This site on a TRASH domain-containing protein from the Terrabacteria group poses two chemical problems at once. A loop displays greasy methionines beside small polar residues, while a nearby helix bristles with lysine and arginine. A binder has to cover the first surface and accommodate the charge of the second. All structures and outcomes here are computed predictions, and none has been measured.

The target sequence: MGKTIALAVMAAFLAGGALAGPKDKSKPIAKLTEVTVCPMMGNKVVGQGGGTATFKNYRVHFCCSGCKPAFETLTAAEKERKIKIALKKQNKKS

The starting design, an 83-residue minibinder: GLRRIIREVLYNIYKIIEKYGLDKDKLEKYLRKISKAGSAEALKEALVGLRIALEAQVKDEKKAEELDEELDDLFSRIAKRLQ

Computed backbone of the complex, before any changes:
């Protein structure tokens, strides 16, 4: 187990080894704001829950399978209000 | 257990119906589903359906916002007890 050798191979061929090409880091994609408190039940969603839906710039998580279709029947104003309440809870509590 | 939770949520739902002068007859289907729920999942689904039906009856924006917050408080408390 105690072989510590050689591995300073950092010598590694540096120059060539590193890519200097175009930045390959993952680019930030337009980010959706995650809503992790279910807007229909008001509880924190754990695990996969009952799915998600996208509304405007939000990705909304649901705690049960009936919550998503119910949320989707709401008007845009109702959706906004429920998301606002959910975000307040999400940001206040662990 | 589950029966006690169901009785508590029904009691609070009836108080909300009275407070906002809502039409209980249009809610009967959902109230029955709540009272007969045999699992936490069934109860949550019934509560969500009831919420939609309740909120559909309130047109005044201020009252709708108040109802929404009251239901959110009630439902989150119930959901916590169901976990």
């Amino acid at each position: 187990m105690g072989k510590t050798i050689a591995l300073a191979v950092m010598a590694a061929f540096l120059a060539g080894g590193a890519l200097a090409g175009p930045k390959d880091k993952s680019k930030p994609i337009a980010k959706l704001t995650e809503v992790t408190v279910c807007p229909m039940m008001g509880n924190k969603v754990v695990g996969q829950g009952g799915g998600t839906a996208t509304f405007k710039n939000y990705r909304v998580h649901f705690c049960c399978s009936g919550c998503k279709p119910a949320f989707e029947t709401l008007t845009a104003a109702e959706k906004e209000r429920k998301i606002k309440i959910a975000l307040k809870k999400q940001n206040k509590k662990s | 257990g589950l029966r006690r939770i169901i009785r508590e949520v029904l009691y609070n739902i009836y108080k909300i119906i009275e407070k906002y002068g809502l039409d209980k007859d249009k809610l009967e289907k959902y109230l029955r589903k709540i009272s007969k729920a045999g699992s936490a999942e069934a109860l949550k689904e019934a509560l969500v359906g009831l919420r939609i039906a309740l909120e559909a009856q309130v047109k005044d924006e201020k009252k709708a916002e108040e109802l929404d917050e009251e239901l959110d408080d009630l439902f989150s408390r119930i959901a916590k007890r169901l976990q």

The binder's third helix lies across the target's Met40, Met41 and the stretch from Cys64 to Ala70. Its fourth runs along the target's Arg81, Lys82, Ile85 and Lys89, then reaches the methionine loop. Mutations are always in the binder, and each round modifies the running best, initially the starting design.

## Round 1: positions 68 and 69

The mutations are p.Asp68Met and p.Glu69Gln. Asp68 forms salt bridges with the target's Arg81 and Lys82 and rests against Ile85, which Glu69 grazes. The design ranks far lower. Met68 only leans on the target's Arg81, and Gln69 finds no lasting partner. Removing two acids opposite a basic helix is the likely cost.

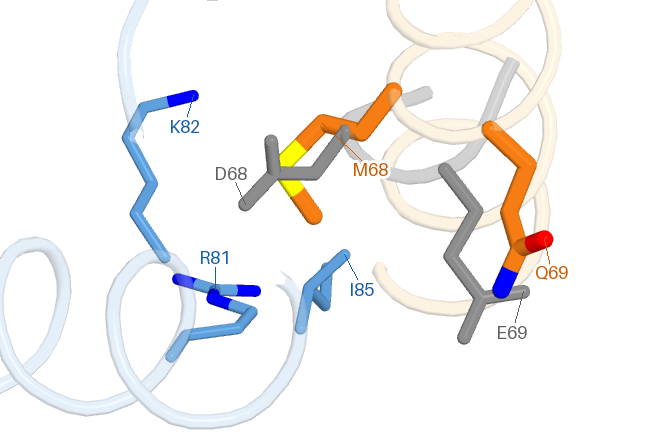
p.Asp68Met and p.Glu69Gln by the target's Arg81, Lys82 and Ile85, with old side chains gray, new ones orange and target residues blue. Only one of the repeated predictions is pictured each time, with dashes for its possible hydrogen bonds; the description keeps to bonds found in a majority of the models.

## Round 2: positions 45 and 52

Next come p.Glu45Asn and p.Ile52Leu. Glu45 hydrogen-bonds to the target's Ser65, and Ile52 touches its Met40 and Ala70. The modelled interface improves, making this the running best. Asn45 holds the target's Ser65 and adds the Gly66 backbone, while Leu52 keeps only Ala70. The binder's Glu41 also gains hydrogen bonds to that serine. A richer polar network may explain the gain, though neither mutation is tested alone.

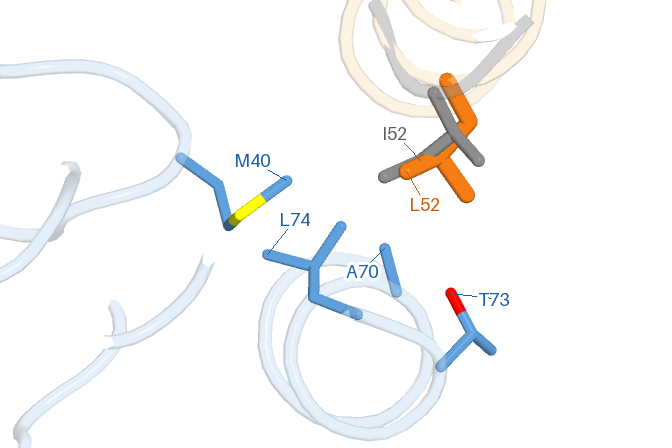
p.Ile52Leu near the target's Met40, Ala70, Thr73 and Leu74.

## Round 3: positions 48, 51 and 68

This round combines p.Val48Pro, p.Arg51Ala and p.Asp68Ser. Val48 nestles against the target's Met40, Met41 and Cys67, Arg51 bonds to the Met40 backbone, and Asp68 pairs with Arg81 and Lys82. The result is predicted to bind much worse. Pro48 keeps valine's neighbours but may strain the helix. Ala51 loses contact, and Ser68 offers just a hydrogen bond to the target's Arg81.

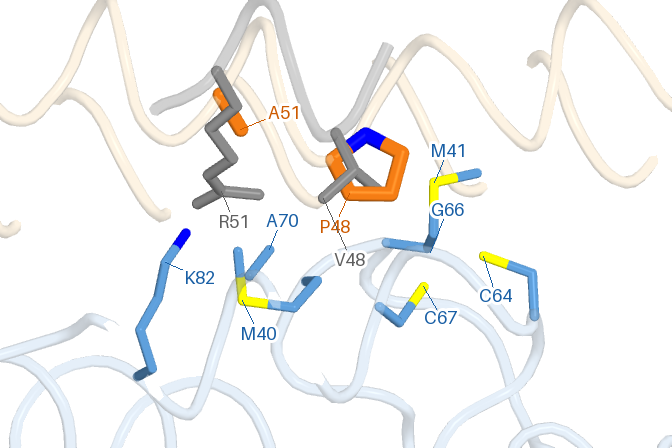
p.Val48Pro and p.Arg51Ala around the target's Met40, Met41, Cys67 and Lys82.

## Round 4: positions 55, 64 and 65

Here the changes are p.Glu55Val, p.Ala64Tyr and p.Glu65Asp. Glu55 pairs with the target's Lys82, while Ala64 brushes its Arg81 and Glu65 lies against it. The design falls far behind in the prediction. Tyr64 bonds to the target's Glu78 and Asp65 bridges to Arg81, but Val55 holds nothing. The lost lysine pairing may outweigh those additions.

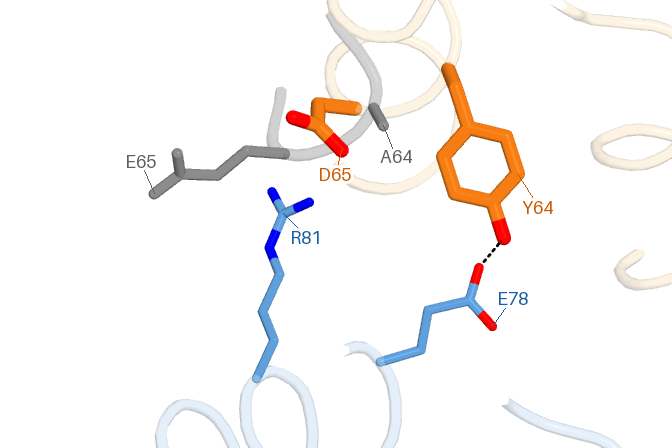
p.Glu65Asp and p.Ala64Tyr beside the target's Glu78 and Arg81.

## Round 5: positions 51, 52 and 79

The mutations p.Arg51His, p.Leu52Pro and p.Ala79His replace residues touching the target's Met40 backbone, Ala70 and Asn43, respectively. The modelled interface deteriorates sharply. His51 keeps the backbone bond and adds one to the target's Lys82, and His79 bonds to Asn43. Pro52, however, makes only glancing contact. Proline lacks the backbone hydrogen a helix needs, so it is the leading suspect.

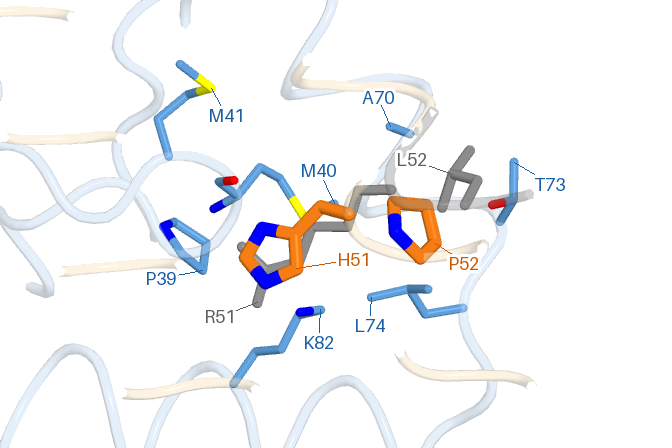
p.Arg51His and p.Leu52Pro near the target's Met40, Ala70, Leu74 and Lys82.

## Round 6: positions 65 and 69

With p.Glu65Met and p.Glu69Asp, the residues replaced lie against the target's Arg81 and skim its Ile85, respectively. This pair ranks much lower. Met65 preserves the arginine contact, Asp69 has no stable partner, and the binder's Ser76 loses its bond to the target's Lys89. These small shifts do not readily explain the drop.

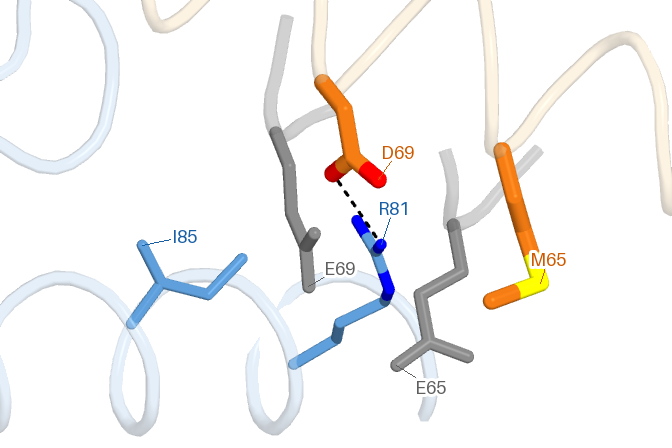
p.Glu65Met and p.Glu69Asp beside the target's Arg81 and Ile85.

## Round 7: positions 51 and 79

Now p.Arg51Val accompanies p.Ala79Ser. Arg51 bonds to the target's Met40 backbone near the like-charged Lys82, and Ala79 touches Asn43. Predicted binding is far worse. Ser79 keeps its neighbour, but Val51 can only rest against the target's Met40, which the binder's Val48 no longer touches. Losing the backbone hydrogen bond plausibly contributes.

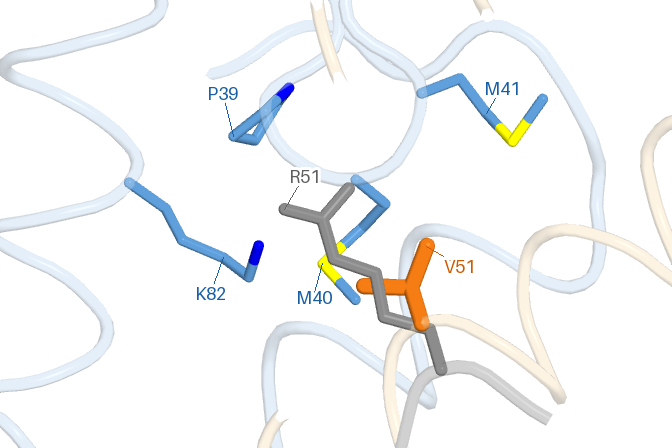
p.Arg51Val by the target's Met40 and Lys82.

## Round 8: positions 45, 64 and 75

This set is p.Asn45Ser, p.Ala64Tyr and p.Phe75Met. Asn45 bonds to the target's Ser65 and Gly66, Ala64 grazes Arg81, and Phe75 covers Met41. The design comes out far behind in the prediction. Tyr64 bonds to the target's Lys82 and Met75 stays on Met41, but Ser45 seems too short to retain the hydrogen bonds. Losing the aromatic ring at 75 may also matter.

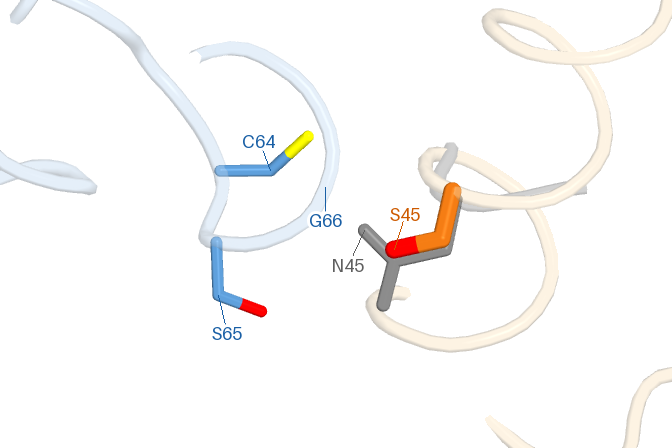
p.Asn45Ser facing the target's Cys64, Ser65 and Gly66.

## Round 9: positions 41, 52 and 55

The mutations are p.Glu41Lys, p.Leu52Arg and p.Glu55Asp. Glu41 touches the target's Cys64 and bonds to Ser65, Leu52 meets Ala70, and Glu55 pairs with Lys82. The ranking drops steeply. Asp55 keeps its salt bridge and Arg52 adds a bond to the target's Thr73, but Lys41 disengages, and the binder's Lys44 and Asn45 lose contacts too. Extra positive charge probably suits this basic target poorly.

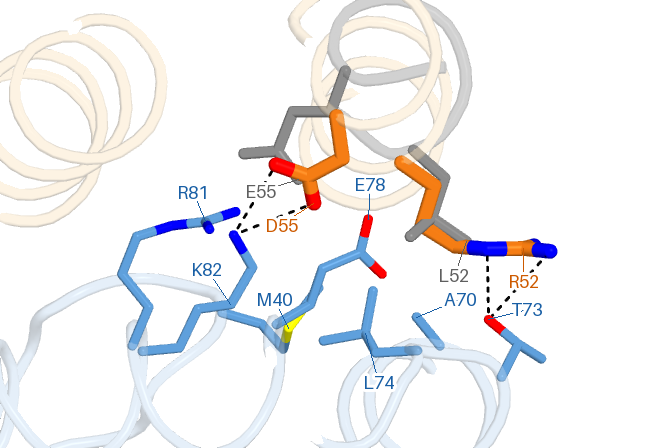
p.Leu52Arg and p.Glu55Asp near the target's Ala70, Thr73 and Lys82.

## Round 10: positions 54, 62 and 76

Here p.Leu54Met and p.Lys62Arg alter residues with no lasting target contact, while p.Ser76Ala alters one that meets the target's Met41 backbone, Gly42 and Lys89. The design is predicted to bind far worse. Met54 and Arg62 remain unengaged, and Ala76 keeps the loop contacts but cannot bond to the lysine. That visible loss need not be the cause, since the other mutations could affect the binder's fold.

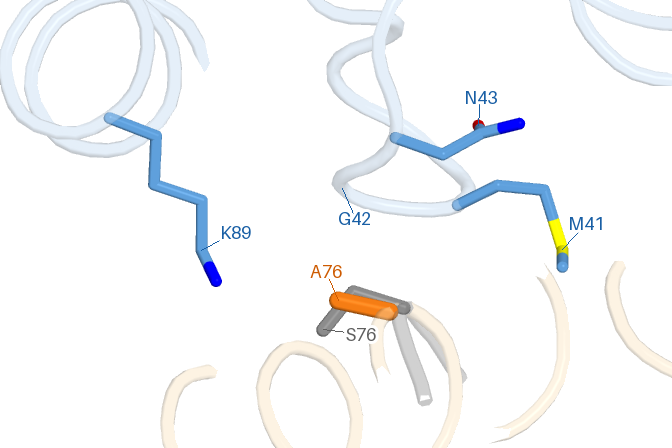
p.Ser76Ala by the target's Met41, Gly42, Asn43 and Lys89.

## Round 11: positions 44, 68 and 75

This round brings p.Lys44Ile, p.Asp68Glu and p.Phe75Thr. Lys44 lies on the target's Met41 and Cys64, Asp68 bridges to Arg81 and Lys82, and Phe75 also covers Met41. The modelled interface deteriorates badly. All the replacements keep their partners, and Thr75 adds a bond to the target's Met41 backbone. Yet the binder's Asn45 loses its hydrogen bonds, suggesting that altered side-chain shapes disturb the fit.

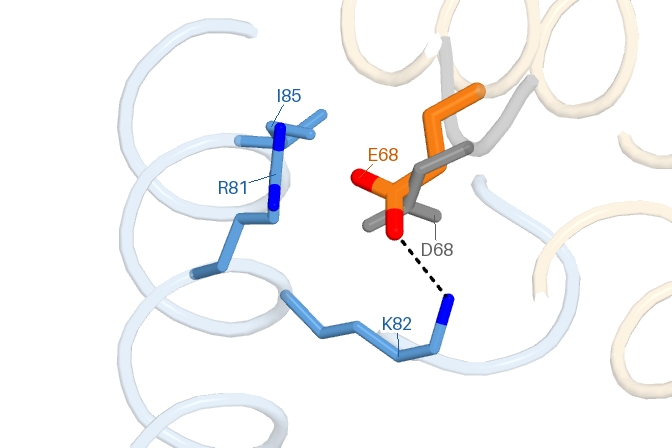
p.Asp68Glu against the target's Arg81, Lys82 and Ile85.

## Round 12: positions 51 and 75

The pair is p.Arg51Glu and p.Phe75Thr, replacing the residues on the target's Met40 backbone and Met41. It ranks lower. Glu51 turns repulsion from the target's Lys82 into a salt bridge but gives up the backbone bond, while Thr75 again bonds to Met41. Charge matching apparently cannot offset the lost bond, the smaller side chain at 75, or both.

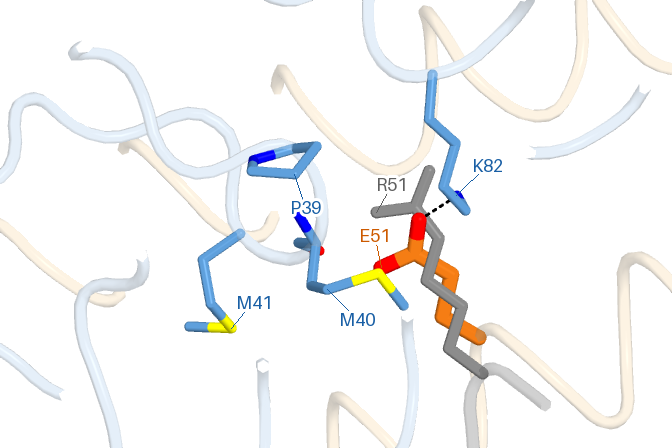
p.Arg51Glu near the target's Met40 and Lys82.

## Round 13: positions 41, 52 and 68

Next are p.Glu41Phe, p.Leu52His and p.Asp68Gln, at residues contacting the target's Cys64 and Ser65, its Ala70, and its basic helix, respectively. The design ranks far lower. The prediction cannot place the binder reliably, so no new contacts can be read. Disturbing three parts of the interface together may be too much.

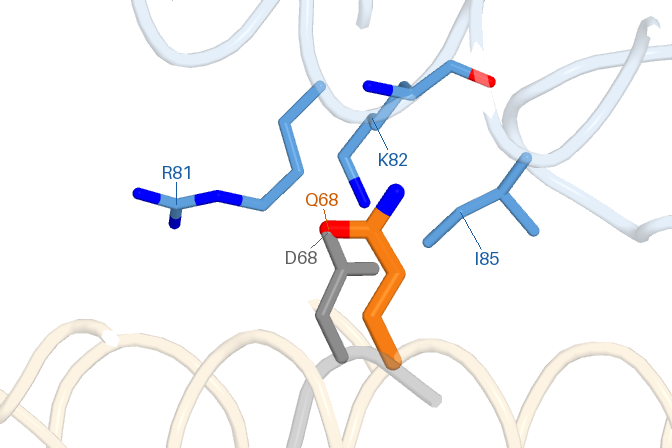
p.Asp68Gln with the target's Arg81, Lys82 and Ile85.

## Round 14: positions 41 and 68

With p.Glu41Met and p.Asp68Asn, the acids that hold the target's Ser65 and its Arg81 and Lys82 become neutral. Predicted binding worsens greatly. Both replacements only skim the target. Asparagine is nearly aspartate's shape, so its failure to hold those partners suggests that charge matters, although the other mutation may share the blame.

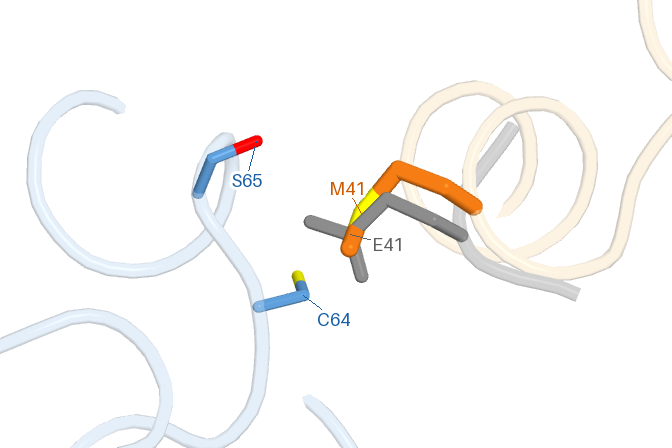
p.Glu41Met beside the target's Cys64 and Ser65.

## Round 15: positions 45, 64 and 65

The mutations are p.Asn45His, p.Ala64Gln and p.Glu65Ala. Asn45 bonds to the target's Ser65 and Gly66, while Ala64 and Glu65 border Arg81. The ranking is essentially unchanged, and the running best stays. His45 bonds to the target's Ser65 and rests on Gly66, while Gln64 and Ala65 just brush Arg81. The binder's Glu41 loses its serine bonds, so these appear dispensable here.

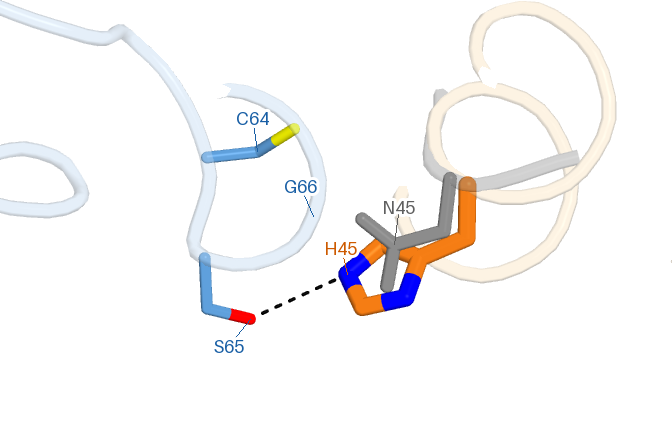
p.Asn45His facing the target's Cys64, Ser65 and Gly66.

## Round 16: positions 51, 72 and 80

This set is p.Arg51Gln, p.Asp72Ser and p.Lys80Asn. Arg51 bonds to the target's Met40 backbone near Lys82, Asp72 touches Ile85 and pairs with Lys89, and Lys80 has no regular partner. The design comes out ahead in the prediction and becomes the running best.

Gln51 keeps the backbone bond, lies against the target's Met40 and bonds to Lys82. Ser72 and Asn80 make only light contact. The binder's Glu55, Glu65 and Glu69 gain salt bridges to the target's Arg81, Lys84 and Lys88, respectively, while Ser76 releases Lys89. Relieving repulsion while keeping the backbone bond is a plausible reason, but no mutation can claim sole credit.

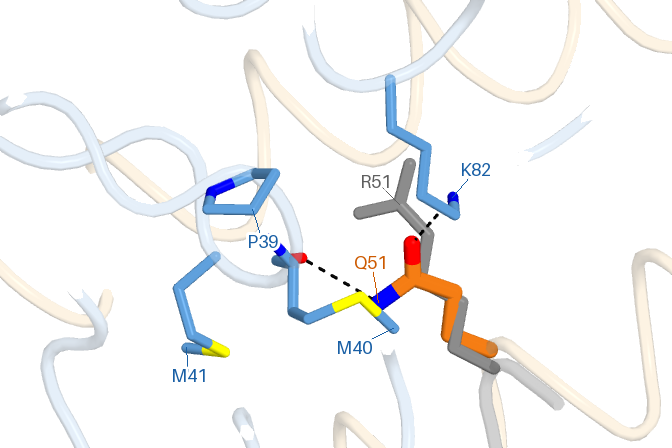
p.Arg51Gln by the target's Met40 and Lys82.

## Round 17: positions 2 and 62

Neither residue replaced by p.Leu2Met and p.Lys62Arg has a lasting target contact. Predicted binding holds level, and the mutations are not kept. The new side chains also stay clear of the target, as might be expected for conservative changes outside the interface.

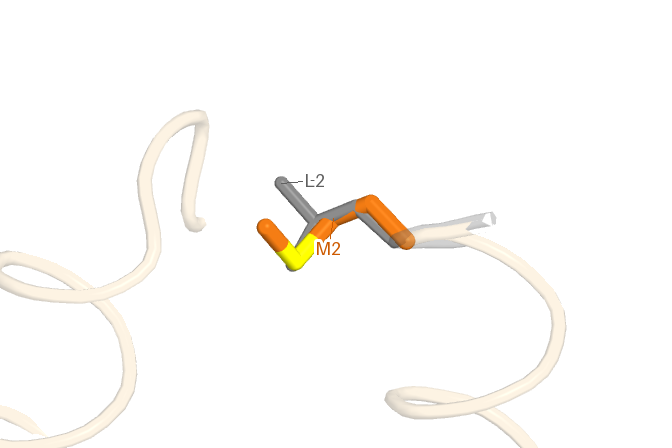
p.Leu2Met, with no target residue close enough to draw.

## Round 18: positions 24 and 65

Here p.Lys24Glu changes a residue with no target partner, and p.Glu65Phe changes one that touches the target's Arg81 and pairs with Lys84. The design ranks about the same, leaving the running best in place. Glu24 stays unengaged, while Phe65 spreads over the target's Arg81, Lys84 and Ile85. Broader packing may compensate for the lost salt bridge.

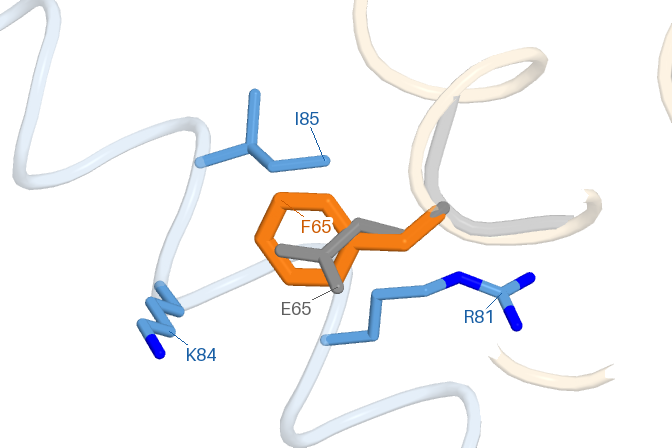
p.Glu65Phe against the target's Arg81, Lys84 and Ile85.

## What the target wants

The best design overall comes from round 16, carrying p.Glu45Asn, p.Arg51Gln, p.Ile52Leu, p.Asp72Ser and p.Lys80Asn. It ranks far above the start, and its interface is predicted with confidence.

The final sequence: GLRRIIREVLYNIYKIIEKYGLDKDKLEKYLRKISKAGSAEALKNALVGLQLALEAQVKDEKKAEELDEELSDLFSRIANRLQ

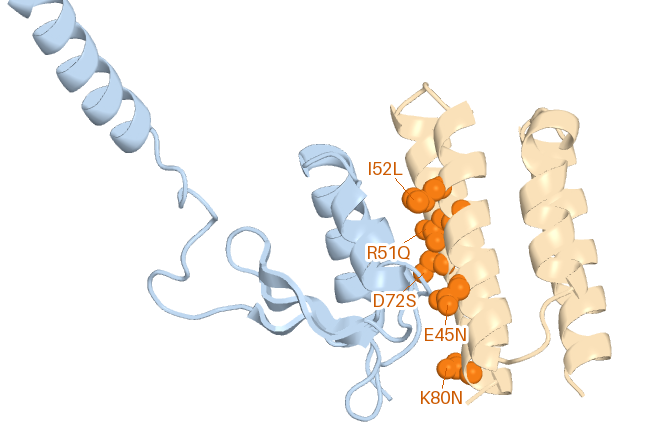
The final complex, with the target pale blue, the binder pale orange and side chains that differ from the start as orange spheres.

Every round changes several residues, so single-position preferences are inferences. The predictions favor covering the target's methionines with the binder's Leu47, Val48 and Phe75, helped by Lys44, with Leu52 on the target's Ala70 and small Ser76 and Ala79 against the loop. At binder position 45 they favor a polar side chain that reaches the target's Ser65, such as asparagine or histidine, supported by Glu41. At 51 they favor neutral glutamine, which bonds to both the target's Met40 backbone and Lys82.

Opposite the basic helix, they favor acids, especially the binder's Glu55 and Asp68, with Glu69 and Asp73 pairing with the target's Lys88 and Lys89. Binder position 65 is more permissive, and 72 need not be acidic. The changes to avoid, on these predictions, are proline in the third helix, added positive charge at the interface, replacing Asp68 or Phe75, and giving up the backbone hydrogen bond from position 51.